Side-chain recognition at a tryptophan loop of an MmcQ/YjbR protein

A tryptophan sits in a short loop between two strands of the target, with an aspartate, a histidine and an arginine close by. The target is an MmcQ/YjbR family DNA-binding protein from Alphaproteobacteria, or possibly one domain of it, and the binder is a 67-residue minibinder with three helices. Every structure and every effect on binding described here comes from computation, not experiment.

Target sequence: MKQETNEHIRALALSFDGVSEVDHWGRPAFRTKKRMFAVMRPDGLWLYLPDERKEFLFEADPKAFVKYLWGKHPELLVQPERVSKKELAALLQEAYDAARPSLKTGPAPRTSVAKRQG

Starting binder: GEEEEEEDEDESPVEIEARMYQRAKREVLRLLRANGLTNVSDAAILALTFEVLKEEYGEAVVAAMAQ

In the starting model, the target's Trp25 lies against all three binder helices. Helix 1 also reaches the target's Asp23, the hydrophobic Met36, Trp46 and Trp70, and the basic Arg31 and Arg35. Each mutant is made from the best design so far, called the incumbent, and compared with it. All edits are to the binder.

1. V14E is predicted to be very harmful. In the incumbent, Val14 of helix 1 packs against the target's Met36 and Trp46, whereas the mutant finds no reliable binding position. The likely cost is that of placing a carboxylate, which prefers water, on a hydrophobic patch.

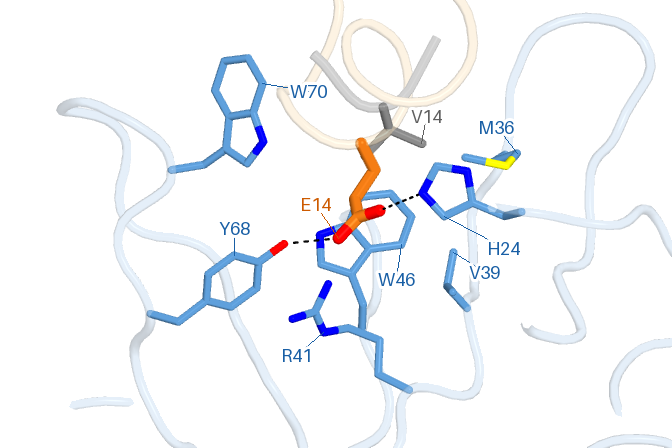
V14E near the target's Met36, Arg41 and Trp46, with the old side chain in gray, the new one in orange and target residues in blue. Each close-up shows one of several predicted models, with close polar atoms joined by dashes; the description keeps to bonds found in a majority of the models.

2. For P13D+Y21N, the prediction is severe harm. Both positions lie on helix 1: Pro13 rests on the target's Trp70, while Tyr21 hydrogen-bonds to the target's Asp23 and lies along Asp23, His24 and Trp25. The mutant cannot be placed with confidence. Two rings give way to short polar groups, and either loss could be responsible.

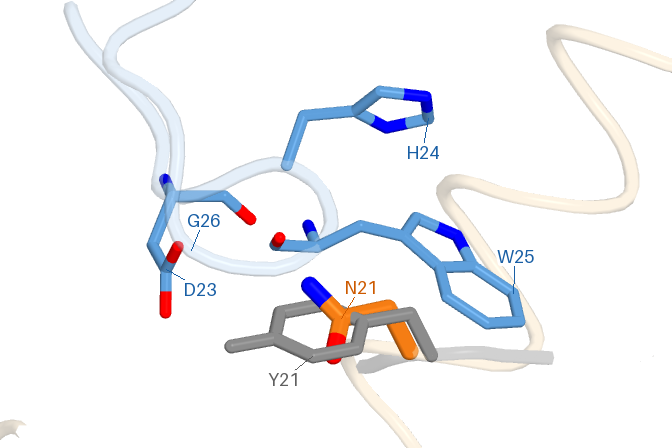
Y21N beside the target's Asp23, His24 and Trp25, with the mutant laid onto the incumbent's pose.

3. G1D+A18V is also predicted to do great harm. Gly1, at the binder's N-terminus, has no lasting target contact, and Ala18 of helix 1 just grazes the target's His24, Trp25 and Met36. No dependable complex emerges. A branched valine may crowd the space that alanine occupies, although the pair does not isolate that effect.

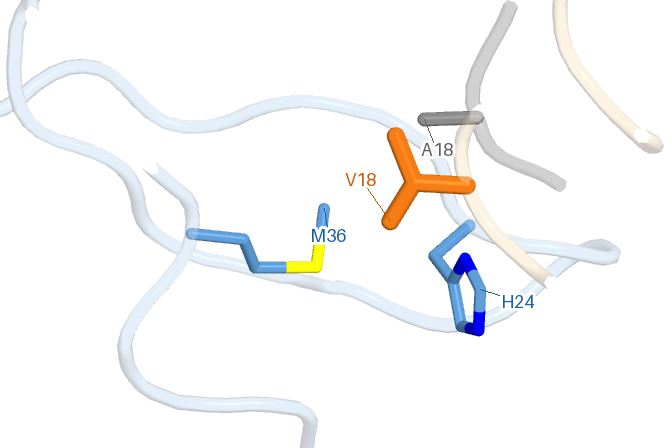
A18V next to the target's His24 and Met36.

4. The pair L46Y+A66G is predicted to be harmful. On helix 2, Tyr46 keeps the leucine's contact with the target's Gly26 and adds Asp23. On helix 3, Gly66 retains the backbone hydrogen bond to the target's Arg27 but loses the alanine's packing on Trp25, and the binder shifts. The missing methyl group, glycine's flexibility or tyrosine's bulk could each contribute.

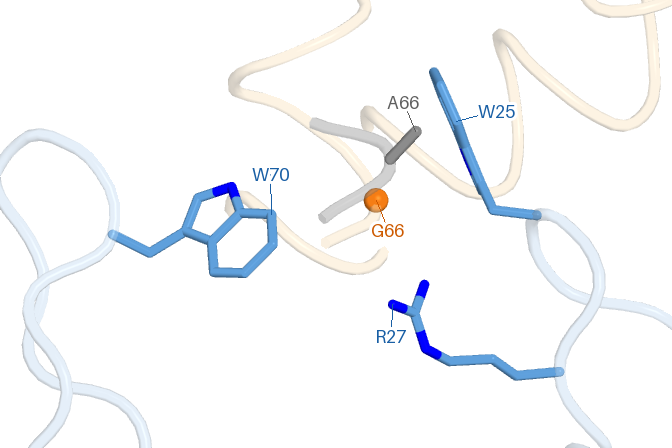
A66G near the target's Trp25 and Arg27, with the incumbent laid onto the mutant's pose.

5. A large harmful effect is predicted for E15T+A18P. Glu15 of helix 1 forms a salt bridge with the target's Arg31, lies against Arg35 and hydrogen-bonds to the backbone of Met36. The mutant has no trustworthy docked arrangement. Threonine lacks glutamate's charge and reach, and proline in place of Ala18 probably disrupts the helix, so both edits are suspect.

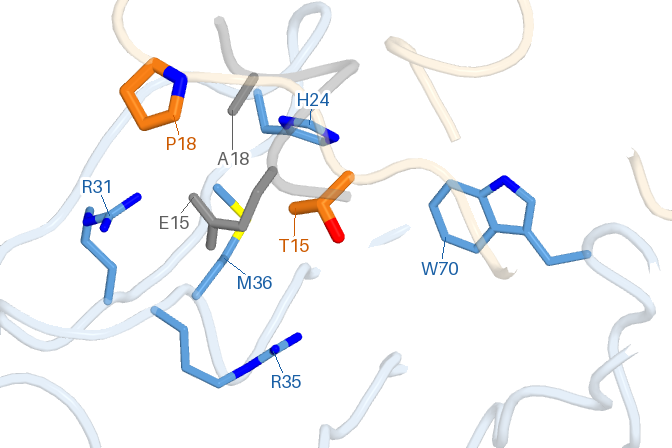
E15T+A18P near the target's His24, Arg31, Arg35 and Met36, with the mutant laid onto the incumbent's pose.

6. E17Q+M65I is predicted to be helpful, and this mutant becomes the incumbent. Gln17 of helix 1 keeps the glutamate's backbone hydrogen bond to the target's Trp25 and its packing on Trp25 and Trp70, though the hydrogen bond to Trp70 goes. Ile65 of helix 3 touches both tryptophans, where methionine touched only Trp25. A neutral amide and a compact hydrophobe plausibly suit these aromatic surroundings, but their shares cannot be separated.

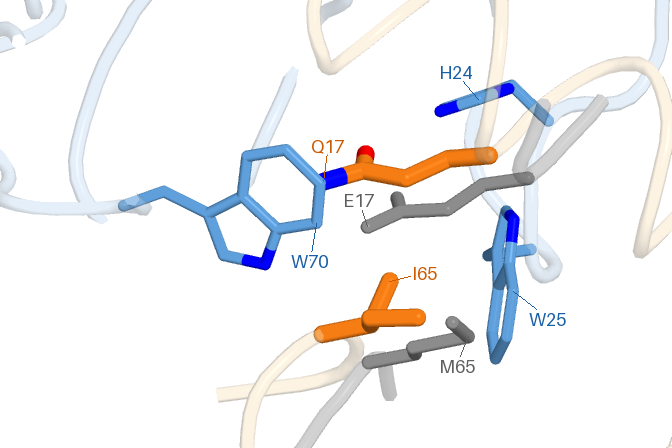
E17Q+M65I with the target's His24, Trp25 and Trp70.

7. With P13E+V62F, the predicted effect is harmful. Glu13 stays on the target's Trp70, reaches Gly71 and hydrogen-bonds to the backbone of Lys72. Phe62 of helix 3 packs on the target's Trp25, which valine only brushed, and the binder's Gln17 gains a hydrogen bond to His24. These gains do not explain the result, though an acid near the target's Glu75 may be unfavorable.

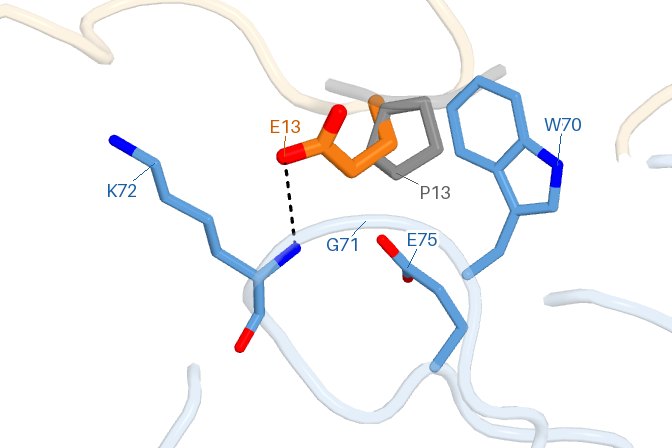
P13E beside the target's Trp70, Gly71, Lys72 and Glu75.

8. P13Y+Y21F is predicted to be strongly harmful. Tyr13 spreads beyond the target's Trp70 onto Trp46, Tyr68 and Glu75. Phe21, lacking a hydroxyl, loses the hydrogen bond to the target's Asp23 and packs only on Trp25. The binder's Gln22 and Lys25 also let go of Asp23. The missing hydroxyl may loosen this polar cluster, or the large ring at position 13 may lever the helix away.

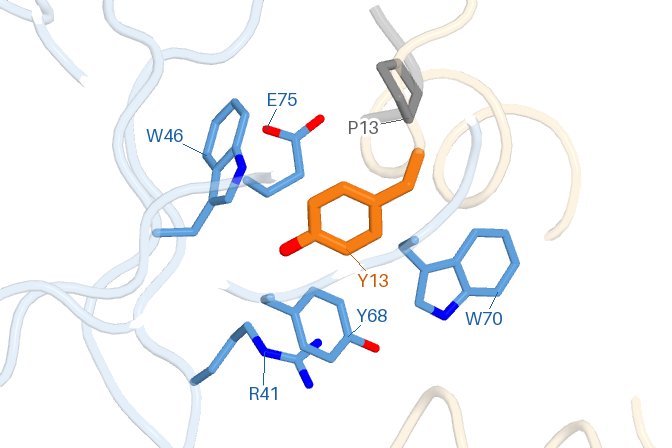
P13Y among the target's Trp46, Tyr68, Trp70 and Glu75.

9. Severe harm is likewise predicted for P13I+A18V. Ile13 touches the target's Trp70 as proline did, and Val18 now presses on His24 and Met36. The binder's Glu15 gains a salt bridge to Arg35 but loses its hydrogen bond to Met36, while Gln22 and Lys25 release Asp23. Together with mutant 3, this suggests that valine wedges helix 1 out of place, although A18V is not tested alone.

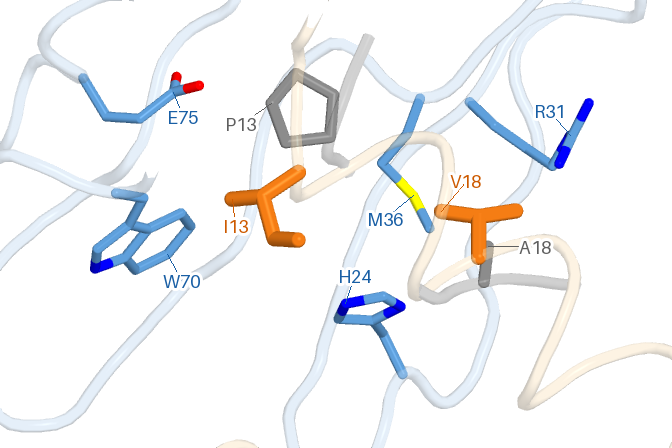
P13I+A18V with the target's His24, Met36 and Trp70.

10. V14E, now made in the incumbent from mutant 6, is again predicted to be very harmful. This time the complex can be modelled: Glu14 hydrogen-bonds to the target's His24, forms a salt bridge with Arg41 and stays on Trp46, but gives up the valine's contact with Met36. The new polar bonds apparently fail to repay the cost of stripping water from a charge and losing hydrophobic packing.

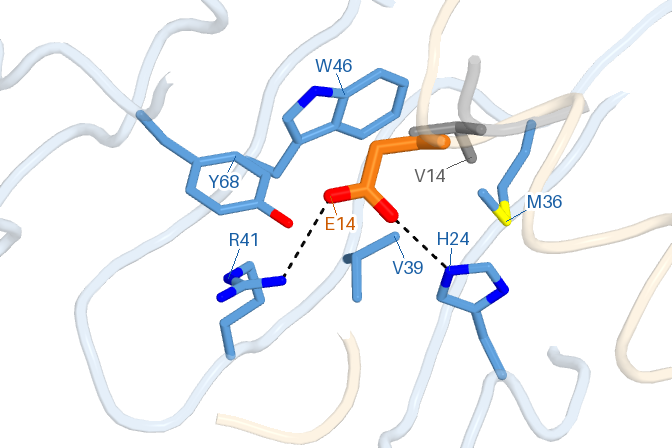
V14E among the target's His24, Met36, Arg41 and Trp46.

11. On its own, Y21V is predicted to be highly harmful. Tyr21 supplied a hydrogen bond to the target's Asp23 and a broad face against His24 and Trp25, and with valine no convincing complex forms. Asparagine and phenylalanine also appear here in poor mutants, albeit with other edits. None of the three combines a ring with a hydroxyl, which is probably what this position needs.

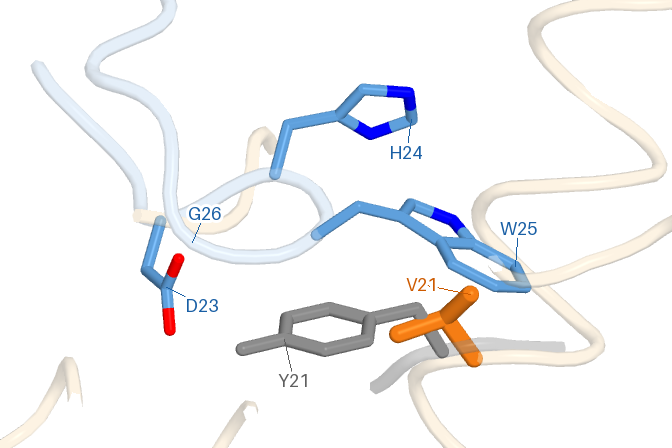
Y21V beside the target's Asp23, His24 and Trp25, with the mutant laid onto the incumbent's pose.

12. The prediction for F50I+A66L is helpful, and both edits are carried forward. Ile50 of helix 2 packs on the target's Trp25, as phenylalanine did. In the incumbent, Ala66 offers only its backbone hydrogen bond to the target's Arg27; Leu66 keeps that bond and adds packing on Trp25. Fuller enclosure of the indole is a reasonable explanation and agrees with the setback of mutant 4, which has glycine here, but neither edit is isolated.

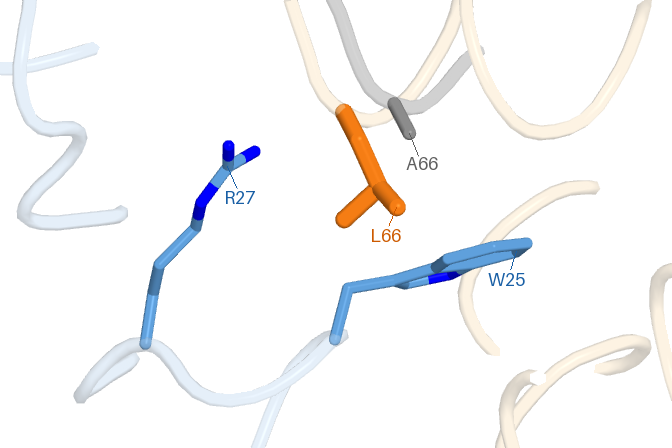
A66L beside the target's Trp25 and Arg27.

13. E6N+E15Y is predicted to be very harmful. Position 6, in the binder's N-terminal loop, has no steady target contact before or after. Tyr15 keeps the hydrogen bond to the backbone of the target's Met36 and packs on Arg35, Met36, Trp46 and Tyr48, but the salt bridge to Arg31 is gone. The binder's Val14 leaves Met36, while Ser12, Pro13 and Val14 pick up contacts with the target's His73 or Glu75. As with threonine in mutant 5, losing the acid beside the arginines may be what matters.

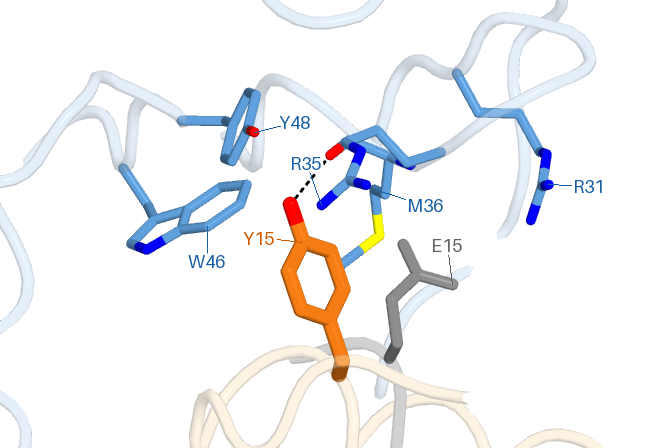
E15Y among the target's Arg31, Arg35, Met36, Trp46 and Tyr48.

14. Harm is predicted for L46T+Q67V. Leu46 packs on the target's Gly26, whereas the shorter Thr46 only skims that loop. At the binder's C-terminus, Val67 makes a backbone hydrogen bond to the target's Arg41, which glutamine scarcely reached, and Pro13 gains contact with Glu75. The lost packing may outweigh these additions. Since tyrosine at position 46 also appears in a poorer mutant, leucine's size and shape may fit best.

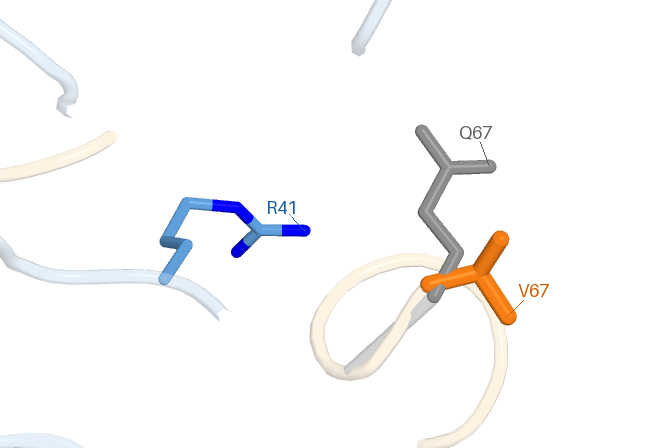
Q67V near the target's Arg41, with the incumbent laid onto the mutant's pose.

15. E9R is predicted to be harmless, with no real gain either, so the incumbent stays. Glu9, in the N-terminal loop, makes only glancing contact with the target's Lys34 and Arg35, and Arg9 is just as loosely associated with Gln117. Even a charge reversal seems to matter little at this fringe.

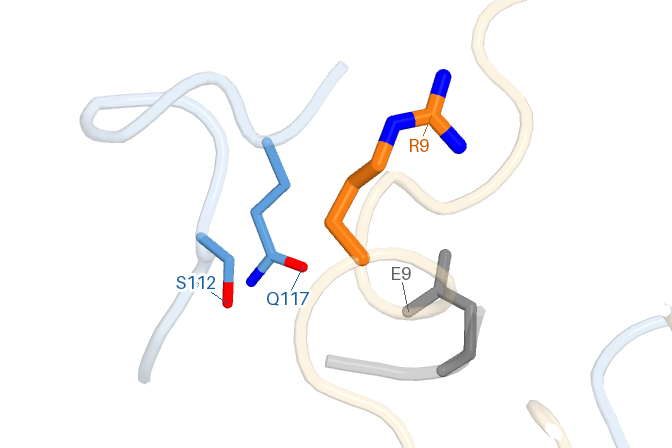
E9R near the target's Ser112 and Gln117, with the incumbent laid onto the mutant's pose.

16. P13G is predicted to be helpful and gives a new incumbent. Gly13 gives up the proline's packing on the target's Trp70 and makes a backbone hydrogen bond to Glu75. The binder's Ile16 now packs on Trp70, and Gln17 hydrogen-bonds to Tyr68. Glu15 exchanges its Arg31 salt bridge and Arg35 packing for a salt bridge with Arg35, and Val14 leaves Met36. Removing the ring frees a backbone NH and probably gives the helix room to settle, room that the larger side chains tried here would deny.

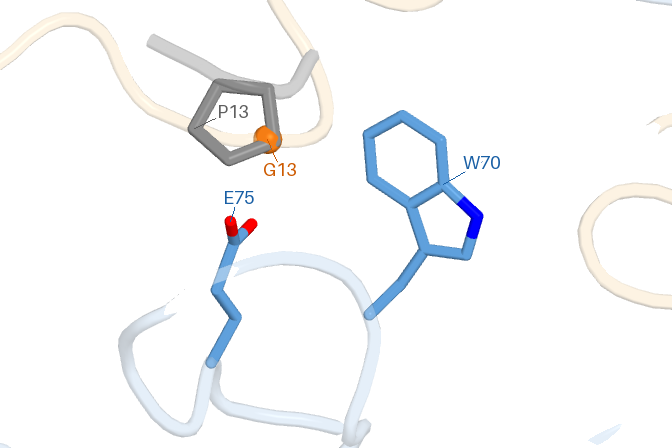
P13G beside the target's Trp70 and Glu75.

17. G13M+A64W is predicted to be harmful. Met13 keeps the backbone bond to the target's Glu75 and packs on Trp46, Tyr68, Trp70 and Glu75. On helix 3, Trp64 hydrogen-bonds to Tyr68, which alanine hardly reached, and packs on Tyr68 and Trp70. The binder's Val14 and Glu15 regain Met36, but Glu15 loses its Arg35 salt bridge, Gln17 its bond to Tyr68 and Ala18 its packing on Met36. Either bulky residue may displace helix 1.

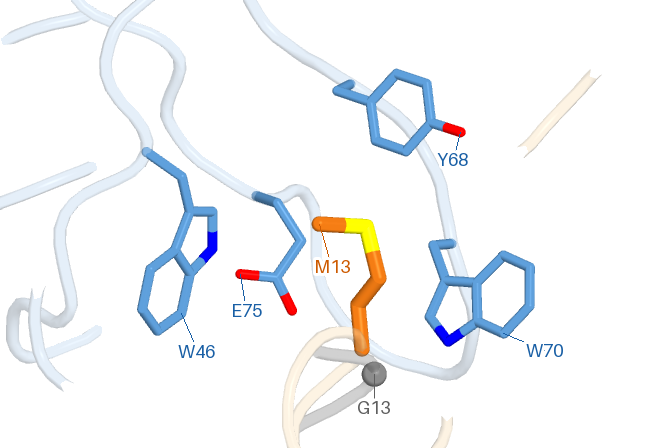
G13M among the target's Trp46, Tyr68, Trp70 and Glu75.

The best design overall is mutant 16, which carries P13G+E17Q+F50I+M65I+A66L. It is predicted to be a large improvement on the start, and its interface is modelled with confidence.

Final binder: GEEEEEEDEDESGVEIQARMYQRAKREVLRLLRANGLTNVSDAAILALTIEVLKEEYGEAVVAAILQ

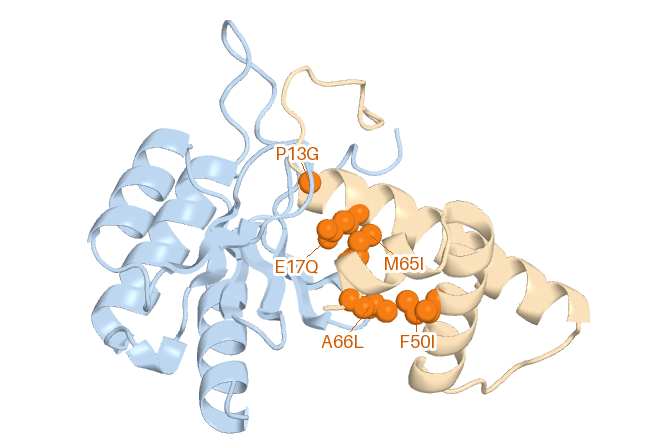
The whole final complex, with the target in pale blue, the binder in pale orange and the side chains that differ from the start as orange spheres.

For this target, the predictions favor a hydrophobic enclosure around Trp25, supplied by the binder's Met20, Tyr21, Ile50, Leu53, Ile65 and Leu66, with Leu46 against the neighboring Gly26. They favor tyrosine at position 21, whose hydroxyl joins Gln22 and Lys25 in holding the target's Asp23. The binder's C-terminal backbone bonds to the target's Arg27 and Arg41.

Along helix 1, the predictions favor glycine at 13 facing the target's Glu75, a small hydrophobe at 14 against Trp46 and Tyr68, and an acid at 15 near the arginines. Ile16 covers the target's Trp70, Gln17 bonds to His24, Trp25 and Tyr68, and alanine appears to suit the tight space at 18. The preferences at 15, 17, 18, 46, 50, 65 and 66 are less certain because they rest on paired edits.

The predictions disfavor an acid at 14, replacement of Tyr21, valine or proline at 18 and, tentatively, bulk at 13. Added contacts count for little in these models when they come at the expense of the bonds to Asp23 or the close fit of helix 1.